# Comparing mutations in a minibinder against peroxiredoxin

The target is peroxiredoxin: MSAGSSEPDEEQITIILQSGSYDRVSYALSLANICLAMGMGAHILLTYGGLKRFVKGHLEDMGATDYEFRDMFQRGIASGGIRPIGATLADARQLGLRLYACANAMGNMGIARQELVDEVDEVMGLAAFVQLARDASINWHI

The starting minibinder has 66 residues: SSGSRGDAASVEQYVEIAMEHLKRGEMRKFRKLYRFAEDAARKRGPANPGIKLAFEALQEFVKANS

Computed backbone of the complex, before any changes:
């Protein structure tokens, strides 16, 4: 039995994660997790707002742009009713998520790779990510 | 207490997908999700009975289809 991380005939999905708000990042990871569970491969490119959230120490931040759902998320996380982003990301890694940081966005924002959470697999240029997206069955932008 | 209906619902979805993999004979994908659900039940089940129930449903399904 093969224990490889990908199958030759496995469908792929891609997500460009540009939004950094807690609700959108949480949902993007959940969406990827369902796709992974269904047997598809999943690739997420982090850019700008999405990239900033994956800087070490910022993964669980509730900022000004989160005012609408802040109380809901805080209560849900405290009660165990909502899985926090960090835990959802750990699930995604266990299920096989591939996570990339946009090289151009990193340059523009002054973010070095060492500042990003360990779960980021590699820095990737947009051209390379577009090649992945061309072969994917589904492409989302969040 | 109310427990984590949203968190349990997520595990229920993974369990349903695992059952479909088993029905289709997709054993590697099935084992991956079975281990995931088992781990979730062990780690989070004490605080969330719904997760434990979801994993127990998967165990019953496996017994019925083995």
């Amino acid at each position: 039995m093969s224990a490889g991380s990908s199958e030759p005939d496995e469908e792929q999905i891609t997500i460009i994660l540009q939004s950094g708000s807690y609700d959108r990042v949480s949902y993007a990871l959940s969406l990827a997790n369902i796709c992974l569970a269904m047997g598809m491969g999943a690739h997420i490119l982090l850019t700008y707002g999405g990239l900033k959230r994956f800087v070490k120490g910022h993964l669980e931040d509730m900022g000004a742009t989160d005012y609408e759902f802040r109380d809901m998320f805080q209560r849900g996380i405290a009660s165990g009713g909502i899985r926090p982003i960090g835990a959802t990301l750990a699930d995604a890694r266990q299920l096989g998520l591939r996570l990339y940081a946009c090289a151009n966005a990193m340059g523009n924002m002054g973010i070095a790779r060492q500042e990003l959470v360990d779960e980021v697999d590699e820095v990737m240029g947009l051209a390379a990510f577009v090649q992945l997206a061309r072969d994917a069955s589904i492409n989302w932008h969040i | 207490s109310s427990g984590s209906r949203g968190d349990a619902a997520s595990v229920e979805q993974y369990v349903e997908i695992a059952m479909e993999h088993l029905k289709r004979g997709e054993m590697r994908k099935f084992r991956k999700l079975y281990r995931f659900a088992e781990d979730a039940a062990r780690k989070r089940g004490p605080a969330n009975p719904g997760i434990k129930l979801a994993f127990e449903a998967l165990q019953e399904f496996v017994k019925a289809n083995s």

All structures and changes in binding described here are computed predictions, and none has been checked by measurement.

## Trial 1: Ile17Leu

Ile17, in the binder's first helix, rests against target Ala37 and Met38. The Ile17Leu variant is compared with the starting design, and its predicted binding is far worse. It cannot be placed reliably on the target. Leucine is similarly hydrophobic but branches differently, so side-chain shape probably matters here.

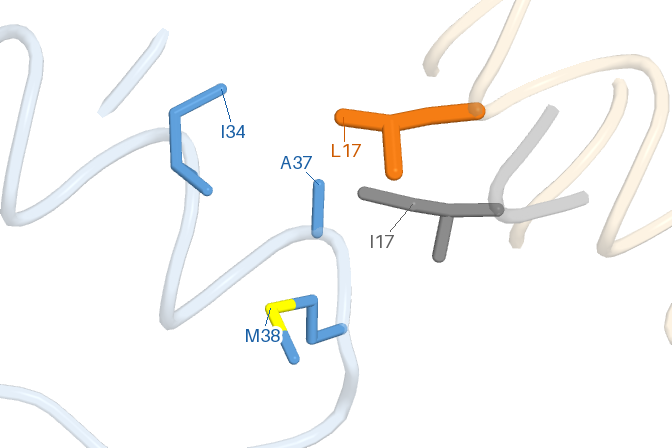
Ile17Leu, with the old side chain in gray, the new one in orange, and target Ile34, Ala37 and Met38 in blue. Here and below, any dashes link polar atoms that lie close in one sampled model; only those that persist from model to model count as bonds in the text.

## Trial 2: Ser4His

Ser4, in the binder's opening loop, touches target Gly81. With Ser4His, predicted binding improves, and this becomes the best design so far. His4 lies against target Gly80, while binder Lys32 gains a hydrogen bond to the backbone of target Leu36. The benefit could come from either site.

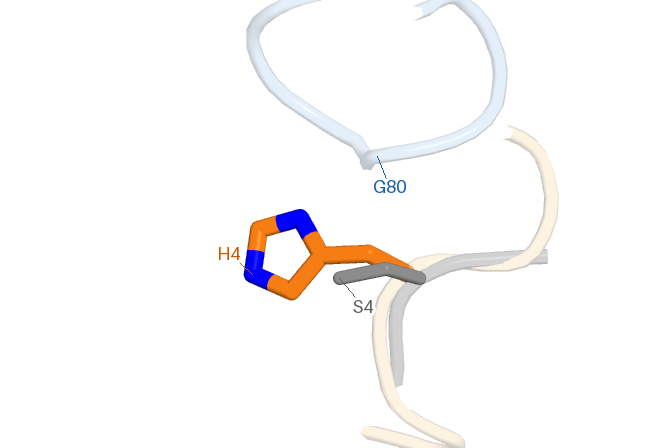
Ser4His near target Gly80, with the old binder overlaid on the new pose.

## Trial 3: Leu33Val and Asp39Leu

In the binder's second helix, Leu33 contacts target Ala37 and Asp39 hydrogen-bonds to target Gln94. Together, Leu33Val and Asp39Leu make for a worse predicted binder. Val33 still reaches Ala37, but Leu39 only grazes Gln94. Binder Ile17 gains contact with target Ile34, while binder Asp7 loses its salt bridge to target Arg83. The lost polar interactions may explain the decline, though neither mutation is tested alone.

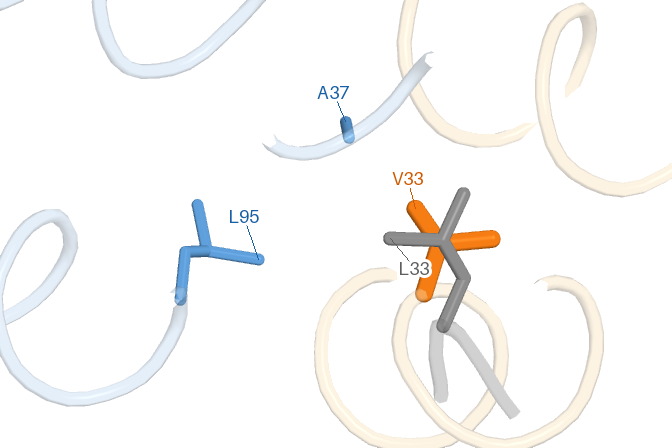
Leu33Val beside target Ala37 and Leu95.

## Trial 4: Ile17Ala

Ile17Ala shortens the binder side chain that meets target Ala37 and Met38. Modelled binding is severely impaired, and no dependable complex emerges. Together with the leucine result, this suggests that the hydrophobic patch needs both the bulk and the shape of isoleucine.

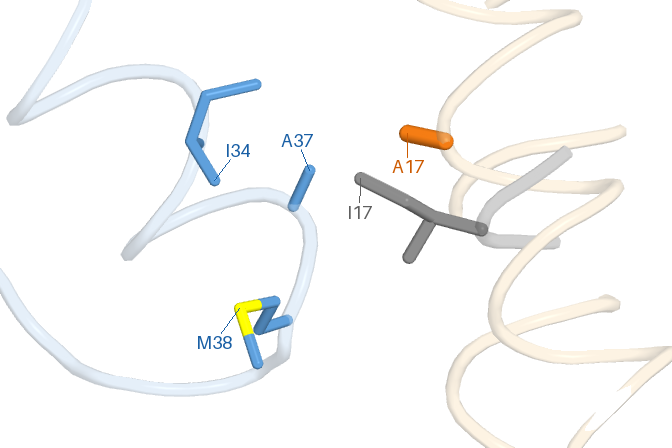
Ile17Ala overlaid on the earlier design's pose, with target Ile34, Ala37 and Met38.

## Trial 5: Arg28Leu and Leu33Ala

Binder Arg28 brushes target Glu7, and binder Leu33 sits against target Ala37. Combining Arg28Leu with Leu33Ala is predicted to be highly unfavorable for binding. The binder's placement becomes uncertain. Removing a positive charge near the glutamate, shrinking a hydrophobic contact, or both could be responsible.

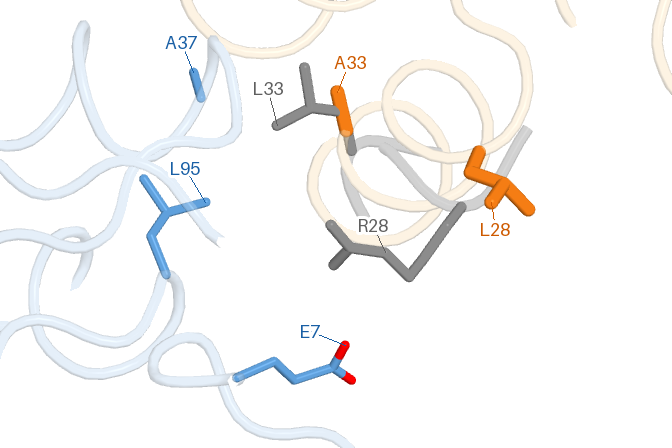
Arg28Leu and Leu33Ala overlaid on the earlier design's pose, with target Glu7, Ala37 and Leu95.

## Trial 6: Gly3Ile

Gly3, in the binder's opening loop, makes faint contact with target Ser79. The binder with Gly3Ile is expected to underperform the best design so far. Ile3 reaches target Gly76, but binder Asp7 loses its salt bridge to target Arg83, and binder Lys32 its hydrogen bond to target Leu36. A bulkier, stiffer loop may gain its contact at the expense of others.

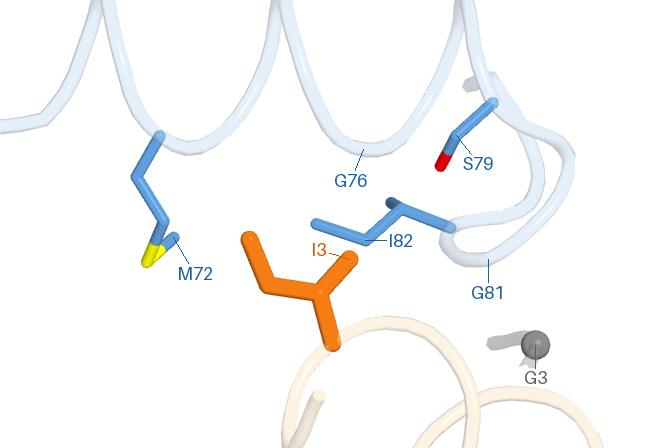
Gly3Ile with target Met72, Gly76, Ser79, Gly81 and Ile82, the old binder overlaid on the new pose.

## Trial 7: Asp7Trp and Phe36Asn

Binder Asp7, in the first helix, pairs with target Arg83, while binder Phe36, in the second, covers target Asp91, Gln94 and Leu95. Set against the best design so far, the variant with Asp7Trp and Phe36Asn is predicted to bind far worse. No reliable arrangement is found. The mutations remove a charge partner and a broad aromatic surface, and either loss could be costly.

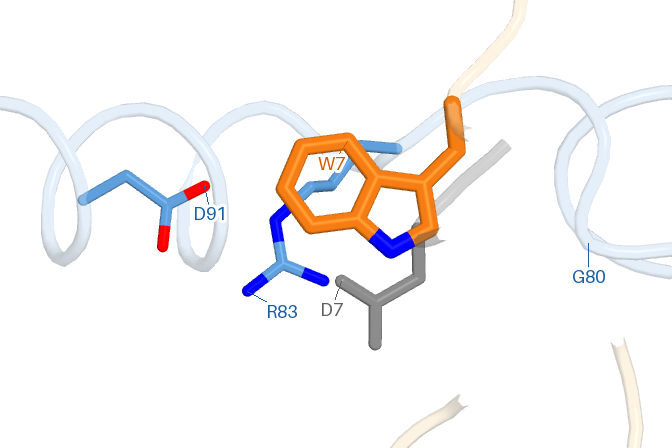
Asp7Trp beside target Gly80, Arg83 and Asp91.

## Trial 8: Asp7Glu

Asp7Glu lengthens the binder side chain that forms the salt bridge with target Arg83. The computed consequence is that binding worsens. The glutamate keeps the bridge and lies against Arg83, but binder Lys32 loses its hydrogen bond to target Leu36. Charge alone seems insufficient, perhaps because the extra length changes how the binder sits.

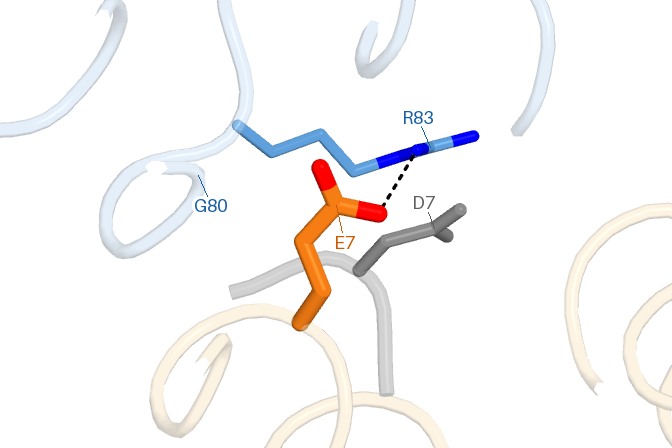
Asp7Glu beside target Gly80 and Arg83.

## Trial 9: Leu33Lys

Binder Leu33 makes a nonpolar contact with target Ala37. In the prediction, Leu33Lys makes for a much worse binder, with no trustworthy placement on the target. A likely reason is that alanine's methyl group offers nothing to compensate for partly burying a charge.

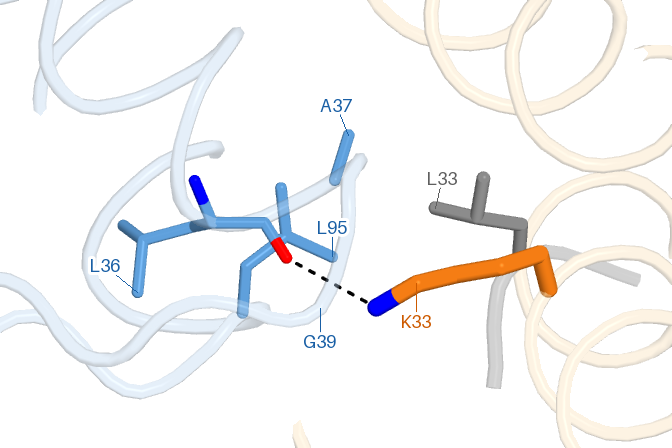
Leu33Lys among target Leu36, Ala37, Gly39 and Leu95.

## Trial 10: Lys32Gln

Lys32, in the binder's second helix, hydrogen-bonds to the backbone of target Leu36 and Leu95 and leans on Leu95. Under Lys32Gln, predicted binding is impaired. Gln32 only skims target Gln94 and Leu95, and binder Asp7 trades its salt bridge for a backbone hydrogen bond with target Gly81. Lysine's reach and charge probably suit the backbone carbonyls better than a shorter, neutral amide does.

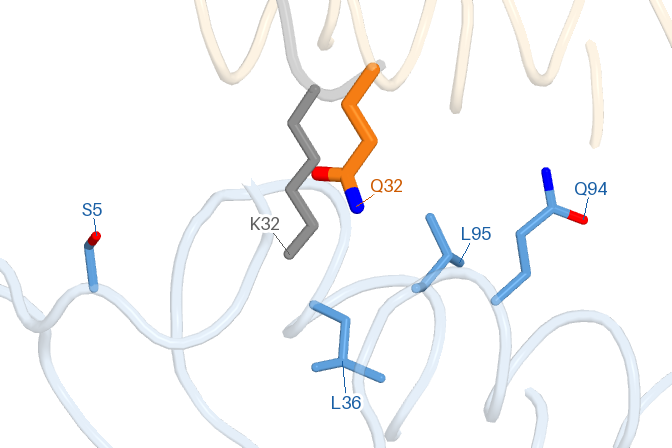
Lys32Gln with target Ser5, Leu36, Gln94 and Leu95.

## Trial 11: His21Ser

His21, in the binder's first helix, hydrogen-bonds to the backbone of target Ala37 and contacts target Met38. His21Ser is strongly unfavorable for modelled binding, leaving the complex poorly defined. Serine can also form hydrogen bonds, but it is probably too short to replace the ring in either role.

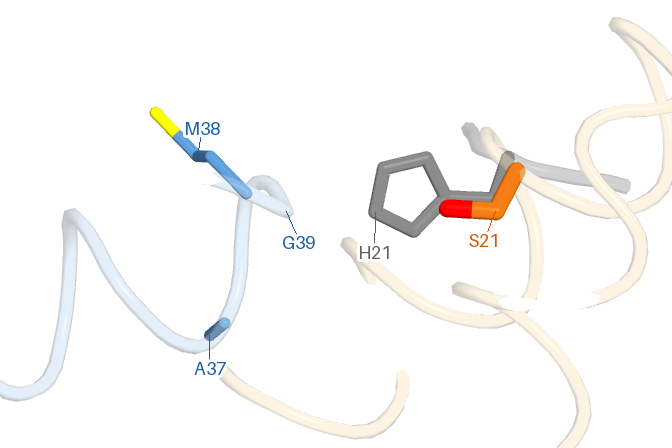
His21Ser beside target Ala37, Met38 and Gly39.

## Trial 12: Arg44Asn

Arg44, in the binder's second helix, holds its positive charge close to that of target Arg83. The binder with Arg44Asn roughly matches the best design so far in predicted binding, and the mutation is not carried forward. Asn44 has no consistent target contact. Any repulsion between the arginines may be weak, or offset by nearby target Asp91.

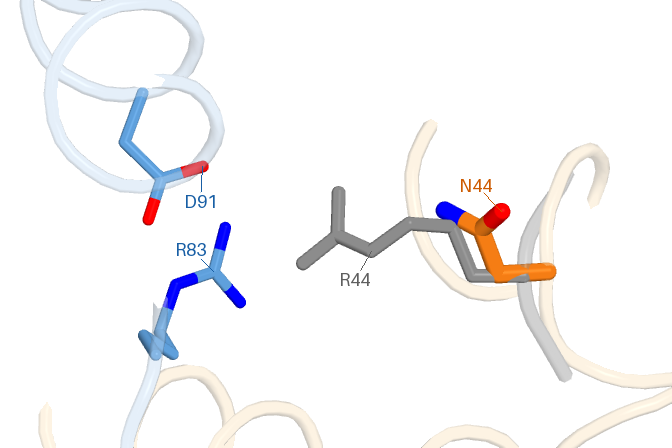
Arg44Asn with target Arg83 and Asp91.

## Trial 13: Gly6Ala

Gly6, early in the binder's first helix, shares a backbone hydrogen bond with target Gly80. The Gly6Ala variant is weighed against the best design so far, and its computed binding is far better. It is carried forward alongside Ser4His. Ala6 keeps the hydrogen bond and adds contact with target Gly81 and Ile82. Its methyl group probably fills a small space against this loop and may also steady the helix.

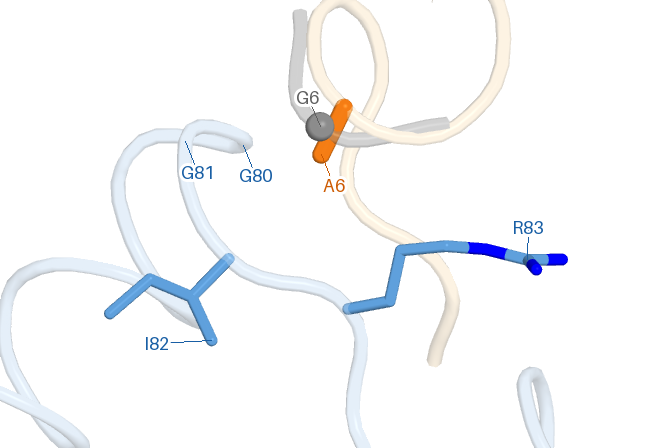
Gly6Ala beside target Gly80, Gly81, Ile82 and Arg83.

## Trial 14: Ser10Tyr

Ser10, in the binder's first helix, touches target Arg83. With Ser10Tyr, predicted binding worsens. Tyr10 retains that contact and adds a hydrogen bond to target Ser30, so the contacts do not explain the decline.

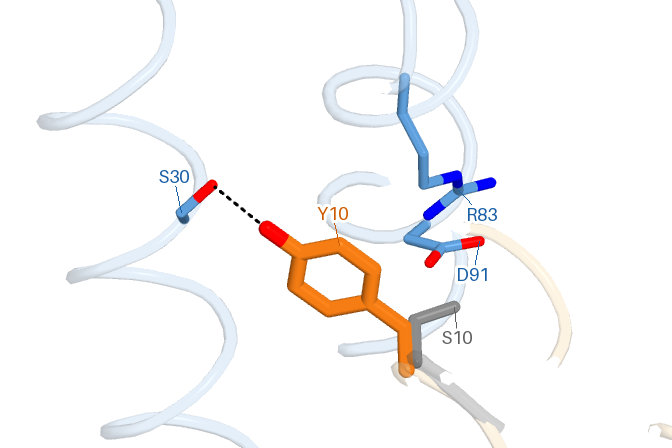
Ser10Tyr with target Ser30, Arg83 and Asp91.

## Trial 15: Ser2Pro

Ser2, in the binder's opening loop, has no lasting contact with the target. Ser2Pro makes for essentially unchanged predicted binding and is not kept. Pro2 only brushes target Ser79, suggesting that it lies too far toward the edge to contribute much.

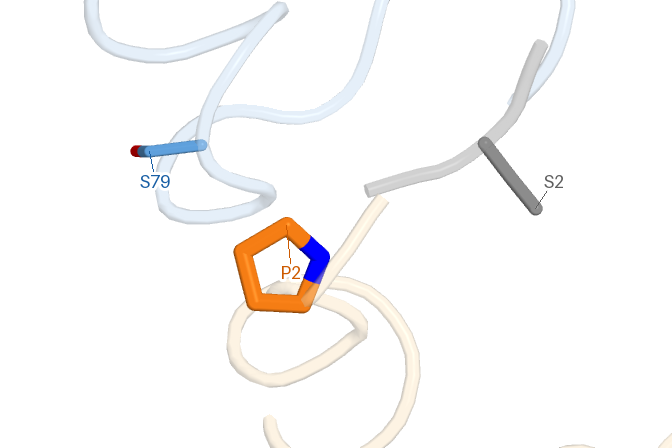
Ser2Pro near target Ser79, with the old binder overlaid on the new pose.

## Trial 16: Ser2Leu and Ala6Gln

Binder Ser2 has no regular partner, whereas binder Ala6 bonds to target Gly80 and fits against Gly81 and Ile82. Under Ser2Leu and Ala6Gln, computed binding is impaired. Leu2 skims target Ser79, Gly80 and Gly81. Gln6 keeps the backbone bond and the Gly81 contact but loses Ile82. Glutamine may fit this space less well, although the two mutations' effects cannot be separated.

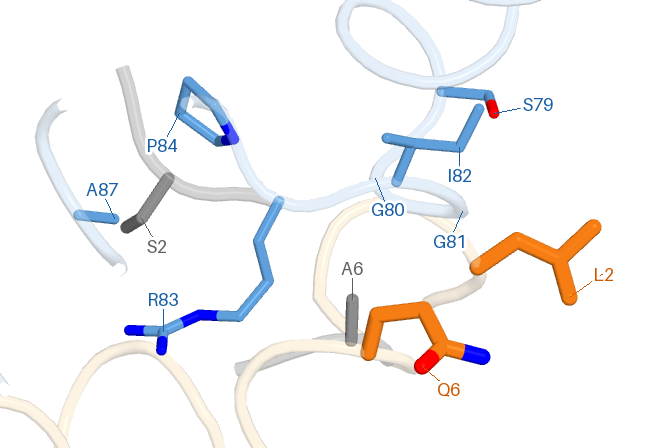
Ser2Leu and Ala6Gln with target Ser79, Gly80, Gly81, Ile82, Arg83, Pro84 and Ala87.

## Trial 17: Asp7Gln

Binder Asp7 supplies the negative charge opposite target Arg83. Asp7Gln is predicted to be very unfavorable for binding. The salt bridge disappears and the binder shifts, with Gln7 touching target Gly81 and hydrogen-bonding to its backbone.

Binder Tyr14 and Arg44 gain contacts with target Ile34 and Arg83, respectively. However, binder Arg5 and Ala6 lose their backbone bonds to target Gly80, and Ala6 leaves Gly81. Since glutamate also falls short, aspartate's charge and short reach probably work together to hold this region in place.

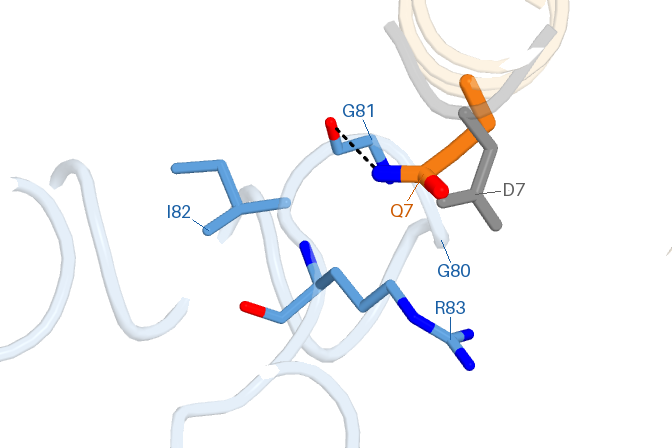
Asp7Gln with target Gly80, Gly81, Ile82 and Arg83, the old binder overlaid on the new pose.

## Trial 18: Lys29Met

Lys29, in the binder's second helix, lies against target Gly39. The binder with Lys29Met is predicted to underperform the best design so far. Met29 preserves the contact, but hydrogen bonds from binder Arg5 to target Gly80 and from binder Lys32 to target Leu36 are lost. Lysine's charge may help orient the binder, though the local contact does not show how.

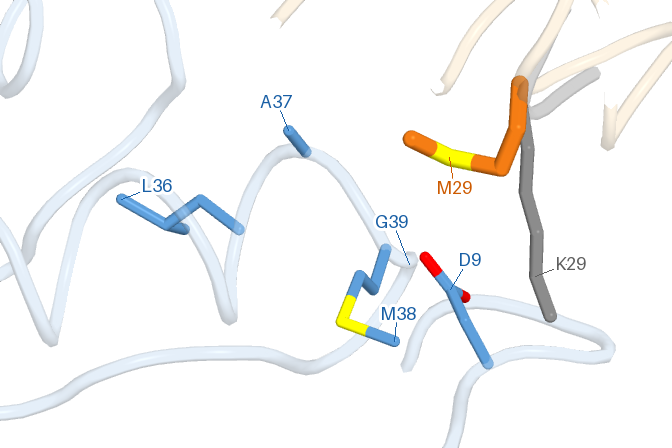
Lys29Met with target Asp9, Leu36, Ala37, Met38 and Gly39.

## Trial 19: His4Ser and Ala37Ile

Binder His4 now only grazes target Gly80, and the binder's own Ala37, in the second helix, has no persistent target contact. The variant with His4Ser and Ala37Ile is compared with the best design so far. Its predicted binding is better, and both mutations are kept.

Ser4 rests against Gly80 and hydrogen-bonds to its backbone, while Ile37 still lacks a stable target contact. Binder Ile17 gains contact with target Ile34, and binder Lys32 loses its interactions with target Leu36 and Leu95. Serine may suit the loop better now that Ala6 is present, or Ile37 may adjust the binder's internal packing. Neither mutation can be credited alone.

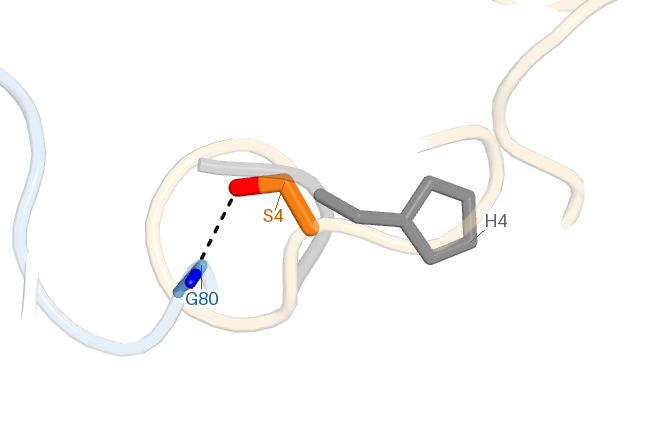
His4Ser beside target Gly80.

## The design with Gly6Ala and Ala37Ile

The best design overall is: SSGSRADAASVEQYVEIAMEHLKRGEMRKFRKLYRFIEDAARKRGPANPGIKLAFEALQEFVKANS

Because position 4 returns to serine, it differs from the start only by Gly6Ala and Ala37Ile. Its predicted binding is far better than that of the starting design, and its interface is modelled with confidence.

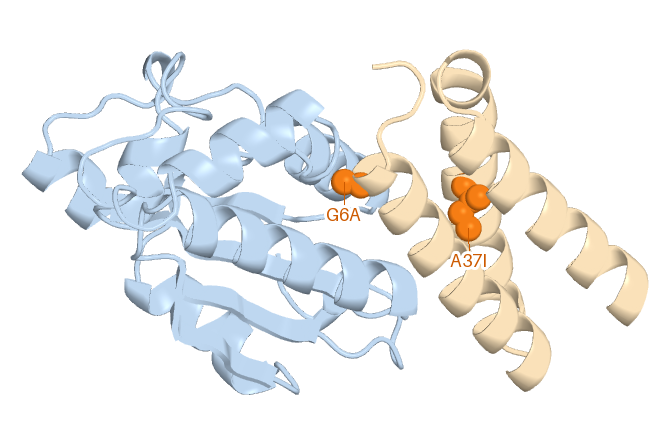
The final complex, with the target in pale blue, the binder in pale orange, and the side chains from Gly6Ala and Ala37Ile as orange spheres.

## What this target wants from a binder

At the target's helical patch of Ile34, Ala37 and Met38, the predictions favor closely fitting side chains: isoleucine at binder position 17, leucine at 33, and a histidine at 21 that reaches the backbone. Binder Gln13 and Tyr14 extend this surface but are not varied. Binder Phe36 and Asp39 meet the helix around target Gln94, although each is changed only alongside another mutation.

Along the target loop from Gly80 to Arg83, the predictions favor backbone hydrogen bonds and compact side chains. Alanine at binder position 6 gives the clearest single gain, and aspartate at 7 is the preferred partner for target Arg83. Lysine is preferred over the alternatives tried at binder positions 29 and 32, though the final design does without the Lys32 contacts.

The predictions argue against shrinking or reshaping binder Ile17, shortening His21, placing lysine at 33, lengthening or neutralizing Asp7, and adding bulk at 3 or 10. They favor added contacts that leave the hydrophobic fit and the salt bridge intact, and even then an extra contact does not guarantee a gain.